# Shaping a nanobody interface on FliT

The target was the protein FliT from *Neptunomonas*, possibly a single domain of it.

Target sequence: MLAIIKQVFDITQEINQLCLNNEWQKIEQLQANRAQLIQQAEQLSIPDNESSSLEIDRLIREIQKTDALMMPKITQQIQALANERKKATQGAKMTKAYQST

Its largely helical site was approached by a 122-residue nanobody through three binding loops, CDR1, CDR2 and CDR3.

Starting nanobody: QVQLVESGGGLVQAGASLRLSCAASGSGVRSIMATMGWYRQAPGKQRELVAAIIGPYGSANYADSVKGRFTISRDRAKNMVYLQMNSLKPEDTAVYYCNFTLPTDFGLEESWGQGTQVTVSS

In silico complex, binder last:
């Protein structure tokens, strides 16, 4: 569990850096890689007495915090691409993410 | 999409207890990446975090104003989250909202309940 969640955290930090630098091309592949790791982690058993339990929960919280900061920018970029497609065909409206701090 | 239904609000006197319940249903409700929590909003104030429960082991986080009085808990088998509110104060008067947050490939999925009113009389 811990090793996979550390990889998810590292990918999340990389996506955030790419968002801050407006480097969108790698983000789709990194999101796919992250999703696969999360799915692998969800297939694992959750032992009642794991010594890493607090660190796992802490890393998941940090992933959530980073996502809350970066997802509005990613959503705006998706909306911009959807608007360009709408000039050729009808497109879908972007979704709004709620932020809490 | 996750649907949330709150219950357990009401009118009580200061020093009393209430237990709020949130029933969750839909895709991703049991994800290890999910956060569930309680927010509250008093009239004329901004919505504030009260308590959150995160991760597969259920680590809890509390606002300073409720530490030692409120306890968040989770029943994963029933997809339920609870807020036990003890030693209630008039300052706790608010609409309490259940929240669910899940990161996905397409963004941050967030769901809110309809809210349940808690009123604490002095």

The site mixed hydrophobic target residues, including Ile38, Ile46 and Ile60, with polar ones such as Glu42, Asp57 and Gln64. Numbering is sequential along each chain and follows no antibody scheme, and all edits were made in the binder. Every structure and effect on binding described here came from computational prediction rather than laboratory measurement.

## The binding loops around target Ile60 and Gln64

The first candidate combined Y57L, T101L and P103E, which were predicted to make the binder adhere less well than the starting design. Binder Tyr57 had lain against target Ile46 and Ile56 and hydrogen-bonded to Glu50. Losing that ring may have mattered, but the candidate could not be placed reliably, so its contacts were unknown.

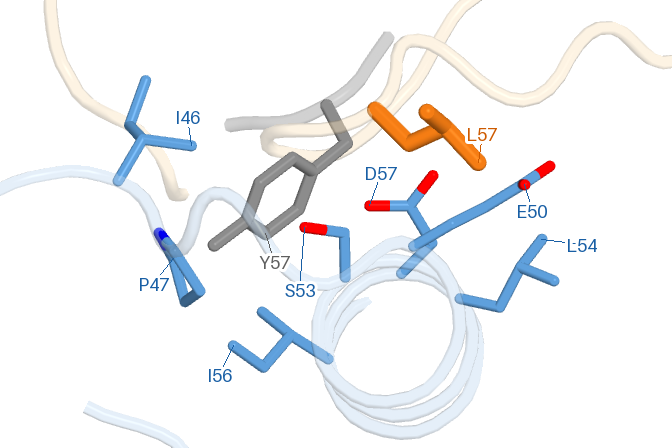
Y57L, with the old side chain in gray, the new one in orange and target residues, including Ile46, Glu50 and Ile56, in blue. These views use one predicted model apiece and draw its polar contacts as dashes; the text counts only contacts that most of the models share.

With S31T, G55A and T101R, the modelled binder gripped far worse than the starting design. Binder Ser31 had hydrogen-bonded to target Glu42, while binder Gly55 and Thr101 had only grazed the surface. All three replacements added bulk, but without a dependable bound structure, crowding remained a conjecture.

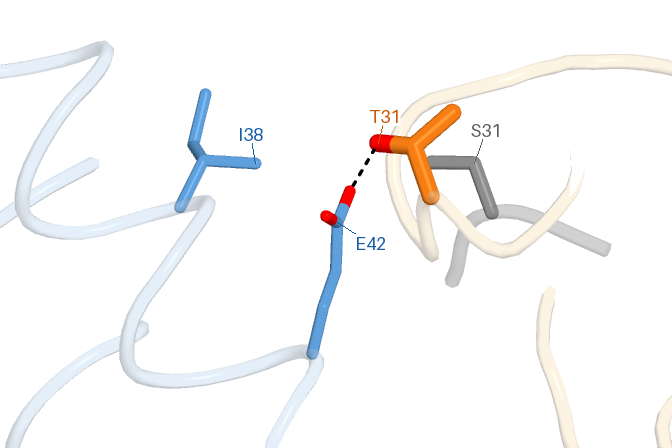
S31T beside target Ile38 and Glu42.

For I54T, predicted binding stood above that of the starting design, and the edit was kept. Isoleucine had rested on target Arg61, whereas threonine met both Ile60 and Arg61. Binder Thr101 also gained hydrogen bonds to target Gln64. The smaller, more polar side chain may have suited this boundary between hydrophobic and charged surface.

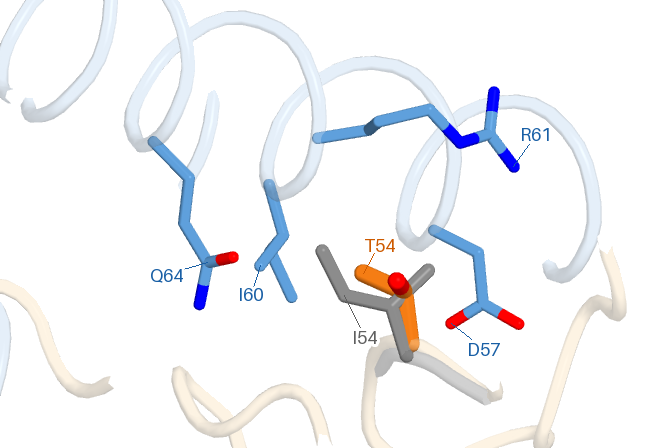
I54T among target Asp57, Ile60, Arg61 and Gln64.

Adding M33F gave a complex expected to be tighter than the best design so far, and this edit was also kept. Methionine had touched target Ile38, Ile60 and Ile63. Phenylalanine gave up Ile63 but reached Ile5, Val8, Ala41 and Glu42, preserving the backbone hydrogen bond to Gln64. Its broad ring probably filled this mostly hydrophobic patch more completely.

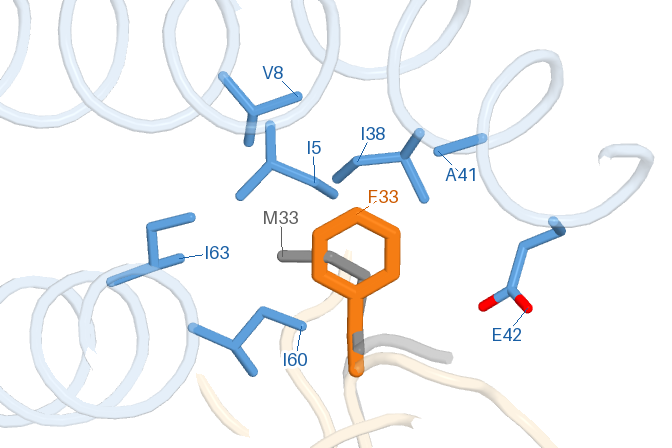
M33F with target Ile5, Val8, Ile38, Ala41 and Ile60.

With T35K, Y57W and L102D, the computed hold loosened. Binder Lys35 lay against target Gln64 without the hydrogen bond that threonine had made, and binder Asp102 brought a negative charge near target Glu42. These costs may have outweighed the tryptophan's new contact with target Met1 and its hydrogen bond to the Pro47 backbone.

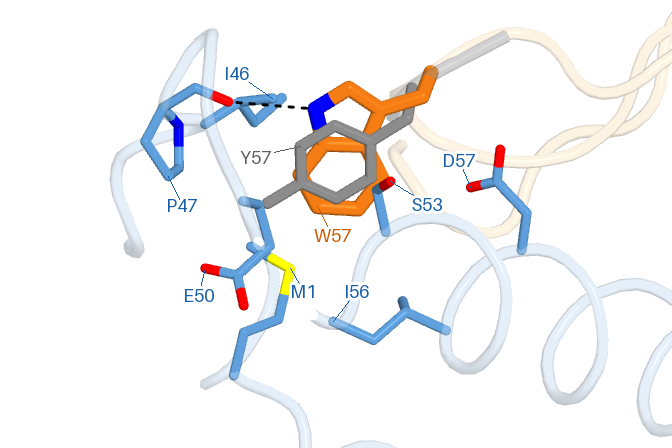
Y57W near target Met1, Ile46, Pro47 and Glu50.

The predicted outcome of G55Y, P103T and L108W was a loss of binding. Binder Tyr55 hardly engaged the surface. The threonine traded proline's contact with target Gln64 for Ile63 and a hydrogen bond to Asp67, while the tryptophan left Gln64 for Met71. Hydrogen bonds from binder Thr101 and Asp105 disappeared, suggesting an unfavorable shift of CDR3.

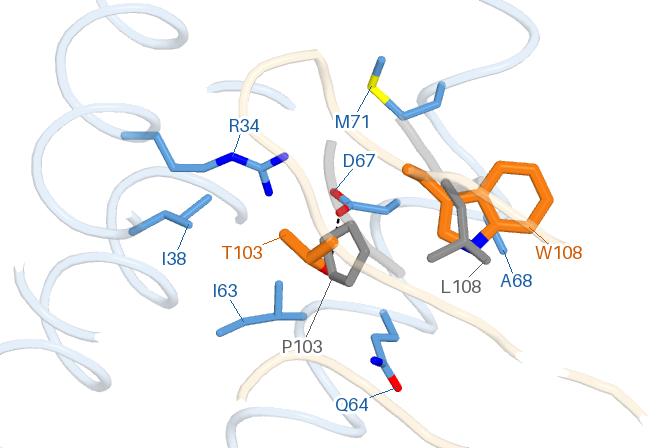
L108W and P103T along target Ile63, Gln64, Asp67, Ala68 and Met71.

Together, P56L, P103Y and L108S made the modelled binder adhere far less well. Binder Leu108 had covered target Gln64, Asp67 and Ala68, whereas serine made no lasting contact. The new leucine reached target Met1 but lost Ile56, and the tyrosine stayed on Gln64. Binder Ile32 also lost its hydrophobic partners, so the damage was plausibly spread across all three loops.

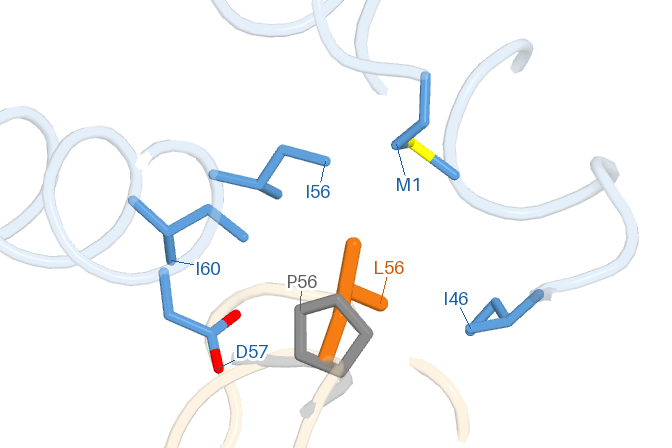
P56L beside target Met1, Ile46, Ile56, Asp57 and Ile60.

## The flanks and centre, from target Met1 to Met71

With I32L alone, the predicted grip was worse than that of the best design so far, which still carried I54T and M33F. Leucine retained target Met1, Ile46 and the backbone hydrogen bond to Glu42, but leaned on Glu42 in place of Ala41. Because the two side chains are isomers, branching probably mattered more than size.

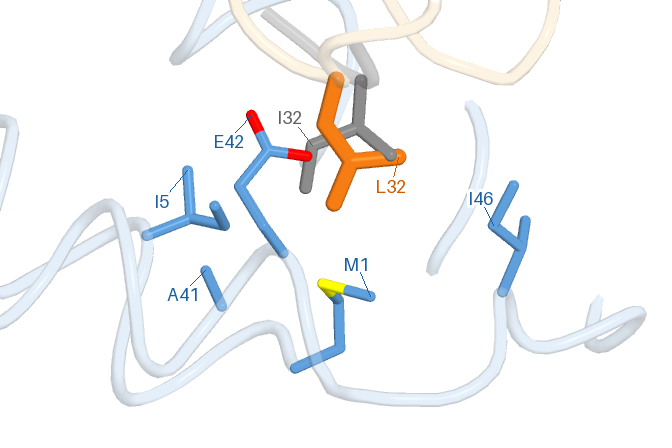
I32L among target Met1, Ala41, Glu42 and Ile46.

Modelling of G107A placed it below the best design so far. Neither residue did more than brush the target. Elsewhere, binder Phe106 gained target Ile27 and Ile74, but CDR1 lost contacts with target Val8 and Ile46, and binder Thr101 lost a backbone hydrogen bond. Glycine may have permitted a loop shape that seated the whole binder better.

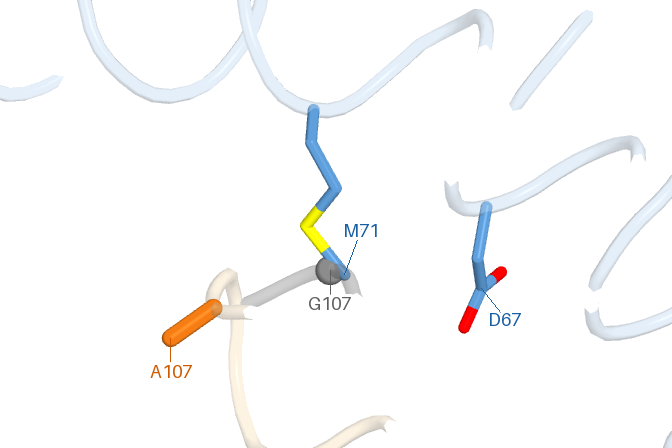
G107A near target Asp67 and Met71.

The reversion T54I was expected to bind more loosely. Both residues contacted target Ile60 and Arg61, so the contacts did not explain the difference. The result nevertheless showed that the preference for threonine persisted with binder Phe33 present.

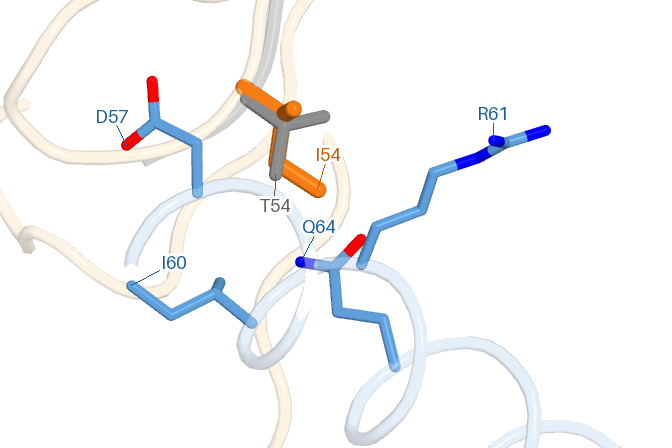
T54I with target Asp57, Ile60, Arg61 and Gln64.

With L108T, the predicted hold weakened. Leucine had lain across target Gln64, Asp67 and Ala68, whereas threonine only skimmed that helix. Even polar residues offer carbon atoms for packing, and the shorter side chain apparently lacked the reach to use them.

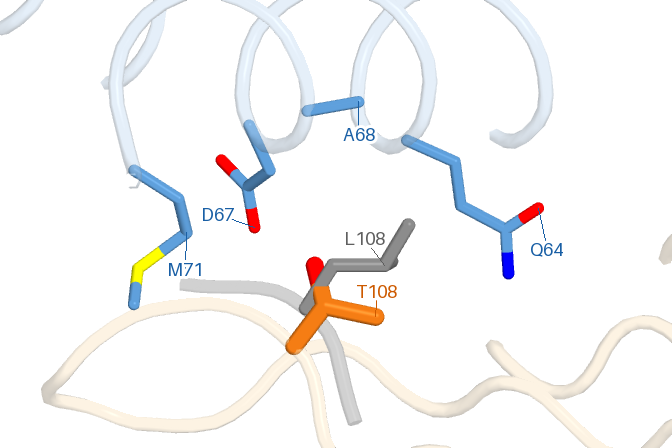
L108T facing target Gln64, Asp67, Ala68 and Met71.

The computed result of G55D, T101P and L108I was a large loss of binding, and no reliable bound arrangement emerged. Proline lacks the hydroxyl and backbone NH of binder Thr101, which had hydrogen-bonded to target Gln64. The aspartate might also have repelled target Asp57, although neither explanation was isolated.

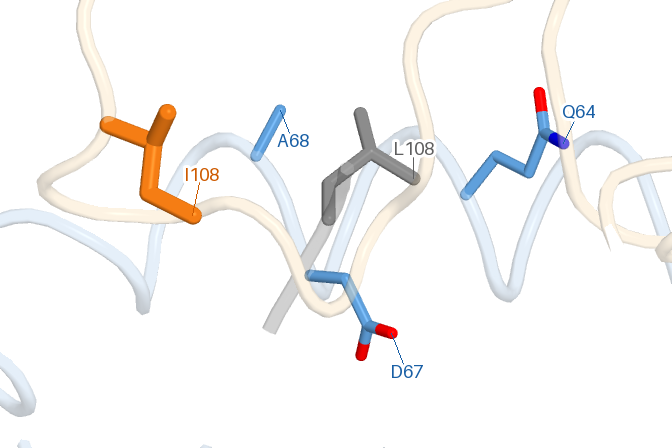
L108I, laid onto the earlier design's pose, beside target Gln64, Asp67 and Ala68.

## CDR3 and its neighbouring loops along the target helices

F106Y left the modelled binder adhering about as well as before and was not retained. Phenylalanine had grazed target Met71 and Ile78, while tyrosine settled against Ile74. This peripheral contact seemed to contribute little.

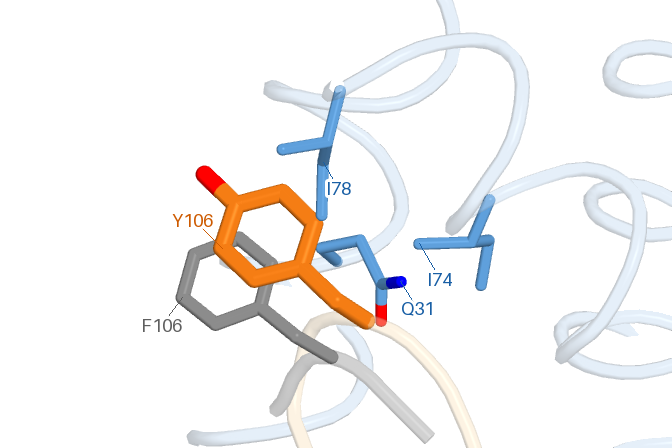
F106Y near target Gln31, Ile74 and Ile78.

With A34S, T101I and P103V, the binder was predicted to grip better, and all three edits were carried forward. Binder Ser34, like alanine, scarcely met the target. The isoleucine replaced hydrogen bonds to target Gln64 with packing, and the valine extended proline's contact with Gln64 to Ile63. Better nonpolar coverage was a plausible cause, but no single edit could be credited.

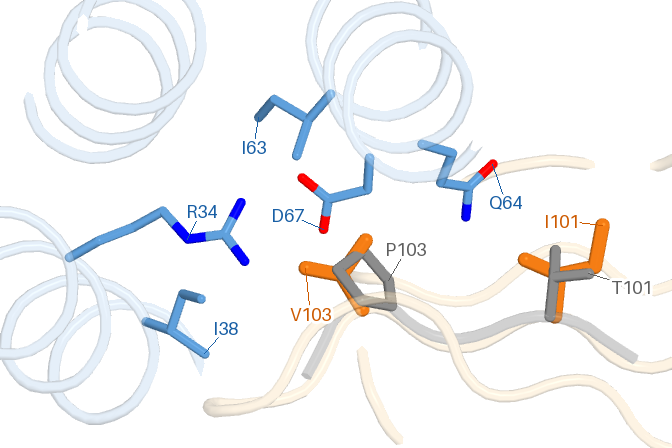
P103V and T101I with target Ile38, Ile63, Gln64 and Asp67.

The combination of I32L, P56N and L108I fell below this new best design so far in computed binding. Binder Leu32 again lost target Ala41, and binder Ile108 exchanged target Gln64 for Met71. The asparagine gained a backbone hydrogen bond to target Asp57 but surrendered proline's contacts with Ile56 and Ile60, perhaps a poor trade on hydrophobic surface.

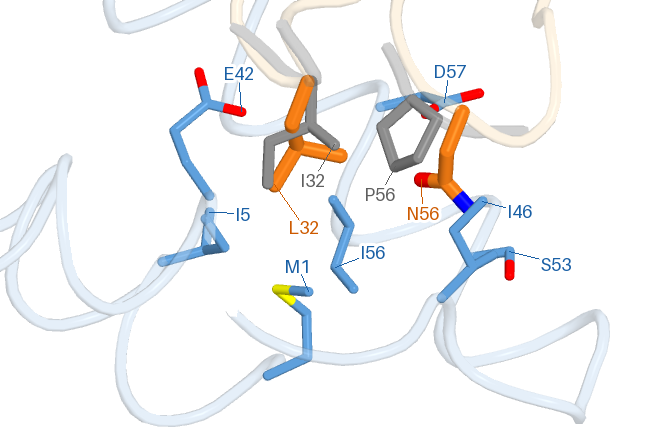
I32L and P56N among target Met1, Glu42, Ile46, Ile56 and Asp57.

G107S gave a complex expected to be looser. Serine only brushed target Met71. Although binder Asp105 and Phe106 gained contacts, binder Phe33 lost target Val8 and binder Leu108 lost target Gln64. As with alanine, adding a side chain here seemed to disturb packing at a distance.

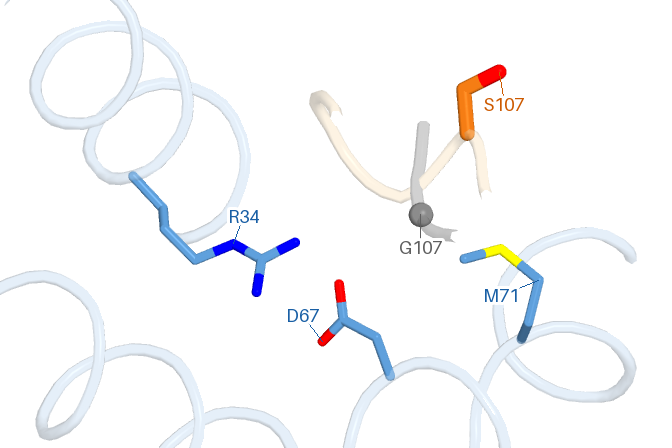
G107S near target Arg34, Asp67 and Met71.

With T104L, the modelled hold slackened. Leucine packed against target Ile38, but the backbone hydrogen bond to Arg34 was lost. Binder Phe33 also withdrew from target Ile5, Val8 and Ala41, suggesting that the new contact came at the expense of the ring's fit.

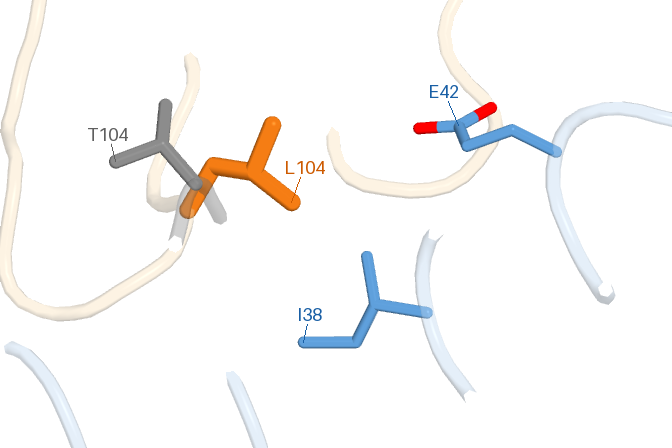
T104L beside target Ile38 and Glu42.

The predicted outcome of Y57F, V103T and D105E was no real change in binding, and the candidate was set aside. Phenylalanine kept all of tyrosine's partners except target Glu50. Threonine made lighter contact than valine with target Ile63 and Gln64, and glutamate rested on Ala35 as aspartate had. These similarly shaped replacements appeared tolerable as a group.

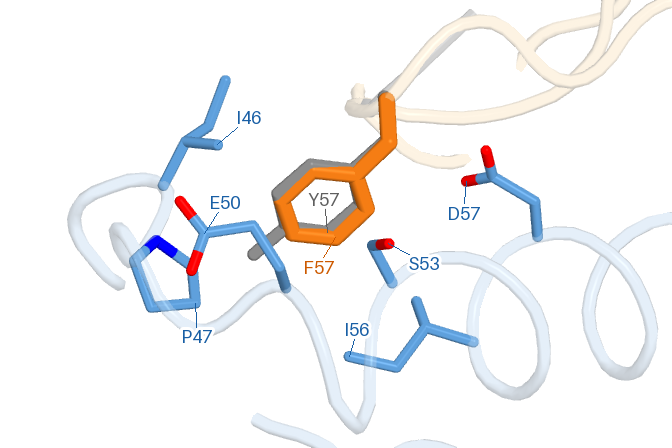
Y57F with target Ile46, Pro47, Glu50, Ile56 and Asp57.

Y57F, L102V and T104L together made the modelled binder adhere more strongly and were kept. Phenylalanine retained tyrosine's partners and added target Met1, while binder position 102 still made no steady contact. Binder Leu104 lost the bond to target Arg34 and only grazed Ile38, but this time binder Phe33 kept its contacts. Binder Val103 gained target Asp67, and binder Asp105 hydrogen-bonded to target Gln39. The accompanying edits therefore seemed to relieve or outweigh the cost of T104L.

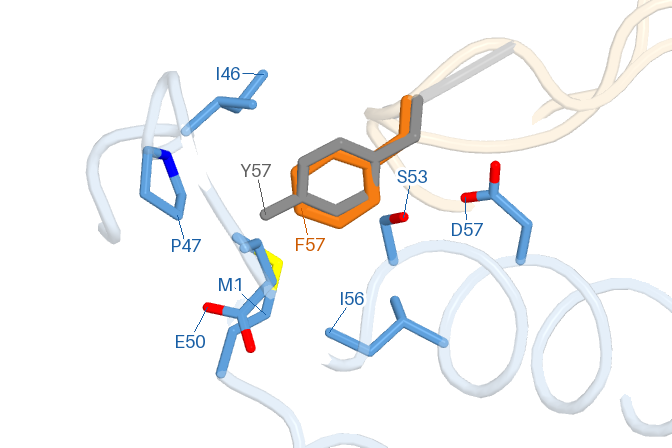
Y57F with target Met1, Ile46, Pro47, Glu50 and Ile56.

## The interface as a whole

That candidate was the best overall, carrying M33F, A34S, I54T, Y57F, T101I, L102V, P103V and T104L. It was predicted to bind far better than the starting design, and its interface was modelled with confidence.

Final nanobody: QVQLVESGGGLVQAGASLRLSCAASGSGVRSIFSTMGWYRQAPGKQRELVAAITGPFGSANYADSVKGRFTISRDRAKNMVYLQMNSLKPEDTAVYYCNFIVVLDFGLEESWGQGTQVTVSS

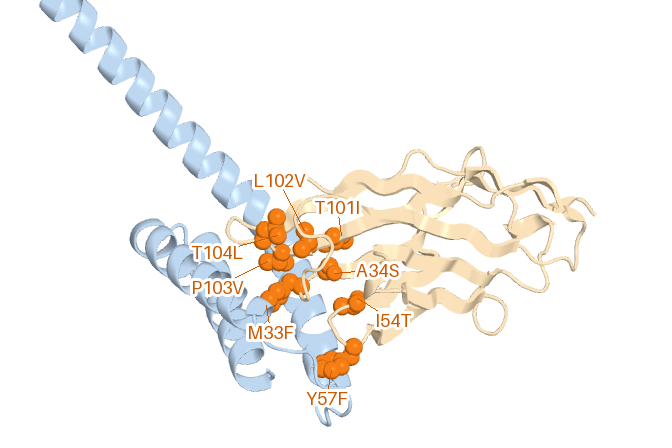
The final complex, with the target in pale blue, the binder in pale orange and side chains that differ from the start as orange spheres.

The predictions favored closely fitted hydrophobic packing bordered by hydrogen bonds. In CDR1, this meant aromatic Phe33 on the patch formed by target Ile5, Val8, Ile38 and Ile60, with isoleucine preferred to leucine at binder position 32. In CDR2, it meant small, polar Thr54, with Pro56 and a phenylalanine or tyrosine at 57 covering target Ile46 and Ile56. Binder Ser31, Thr35, Ser59 and Asp105 supplied hydrogen bonds to target Glu42, Gln64, Asp57 and Gln39, respectively.

In CDR3, the predictions favored aliphatic Ile101, Val103 and Leu108 around target Gln64, although the first two were supported only as part of a group. They disfavored replacing binder Gly107 or shortening Leu108 and, less certainly, placing acidic residues near target Glu42 or Asp57. Added contacts tended to help only when the packing of CDR1 remained intact.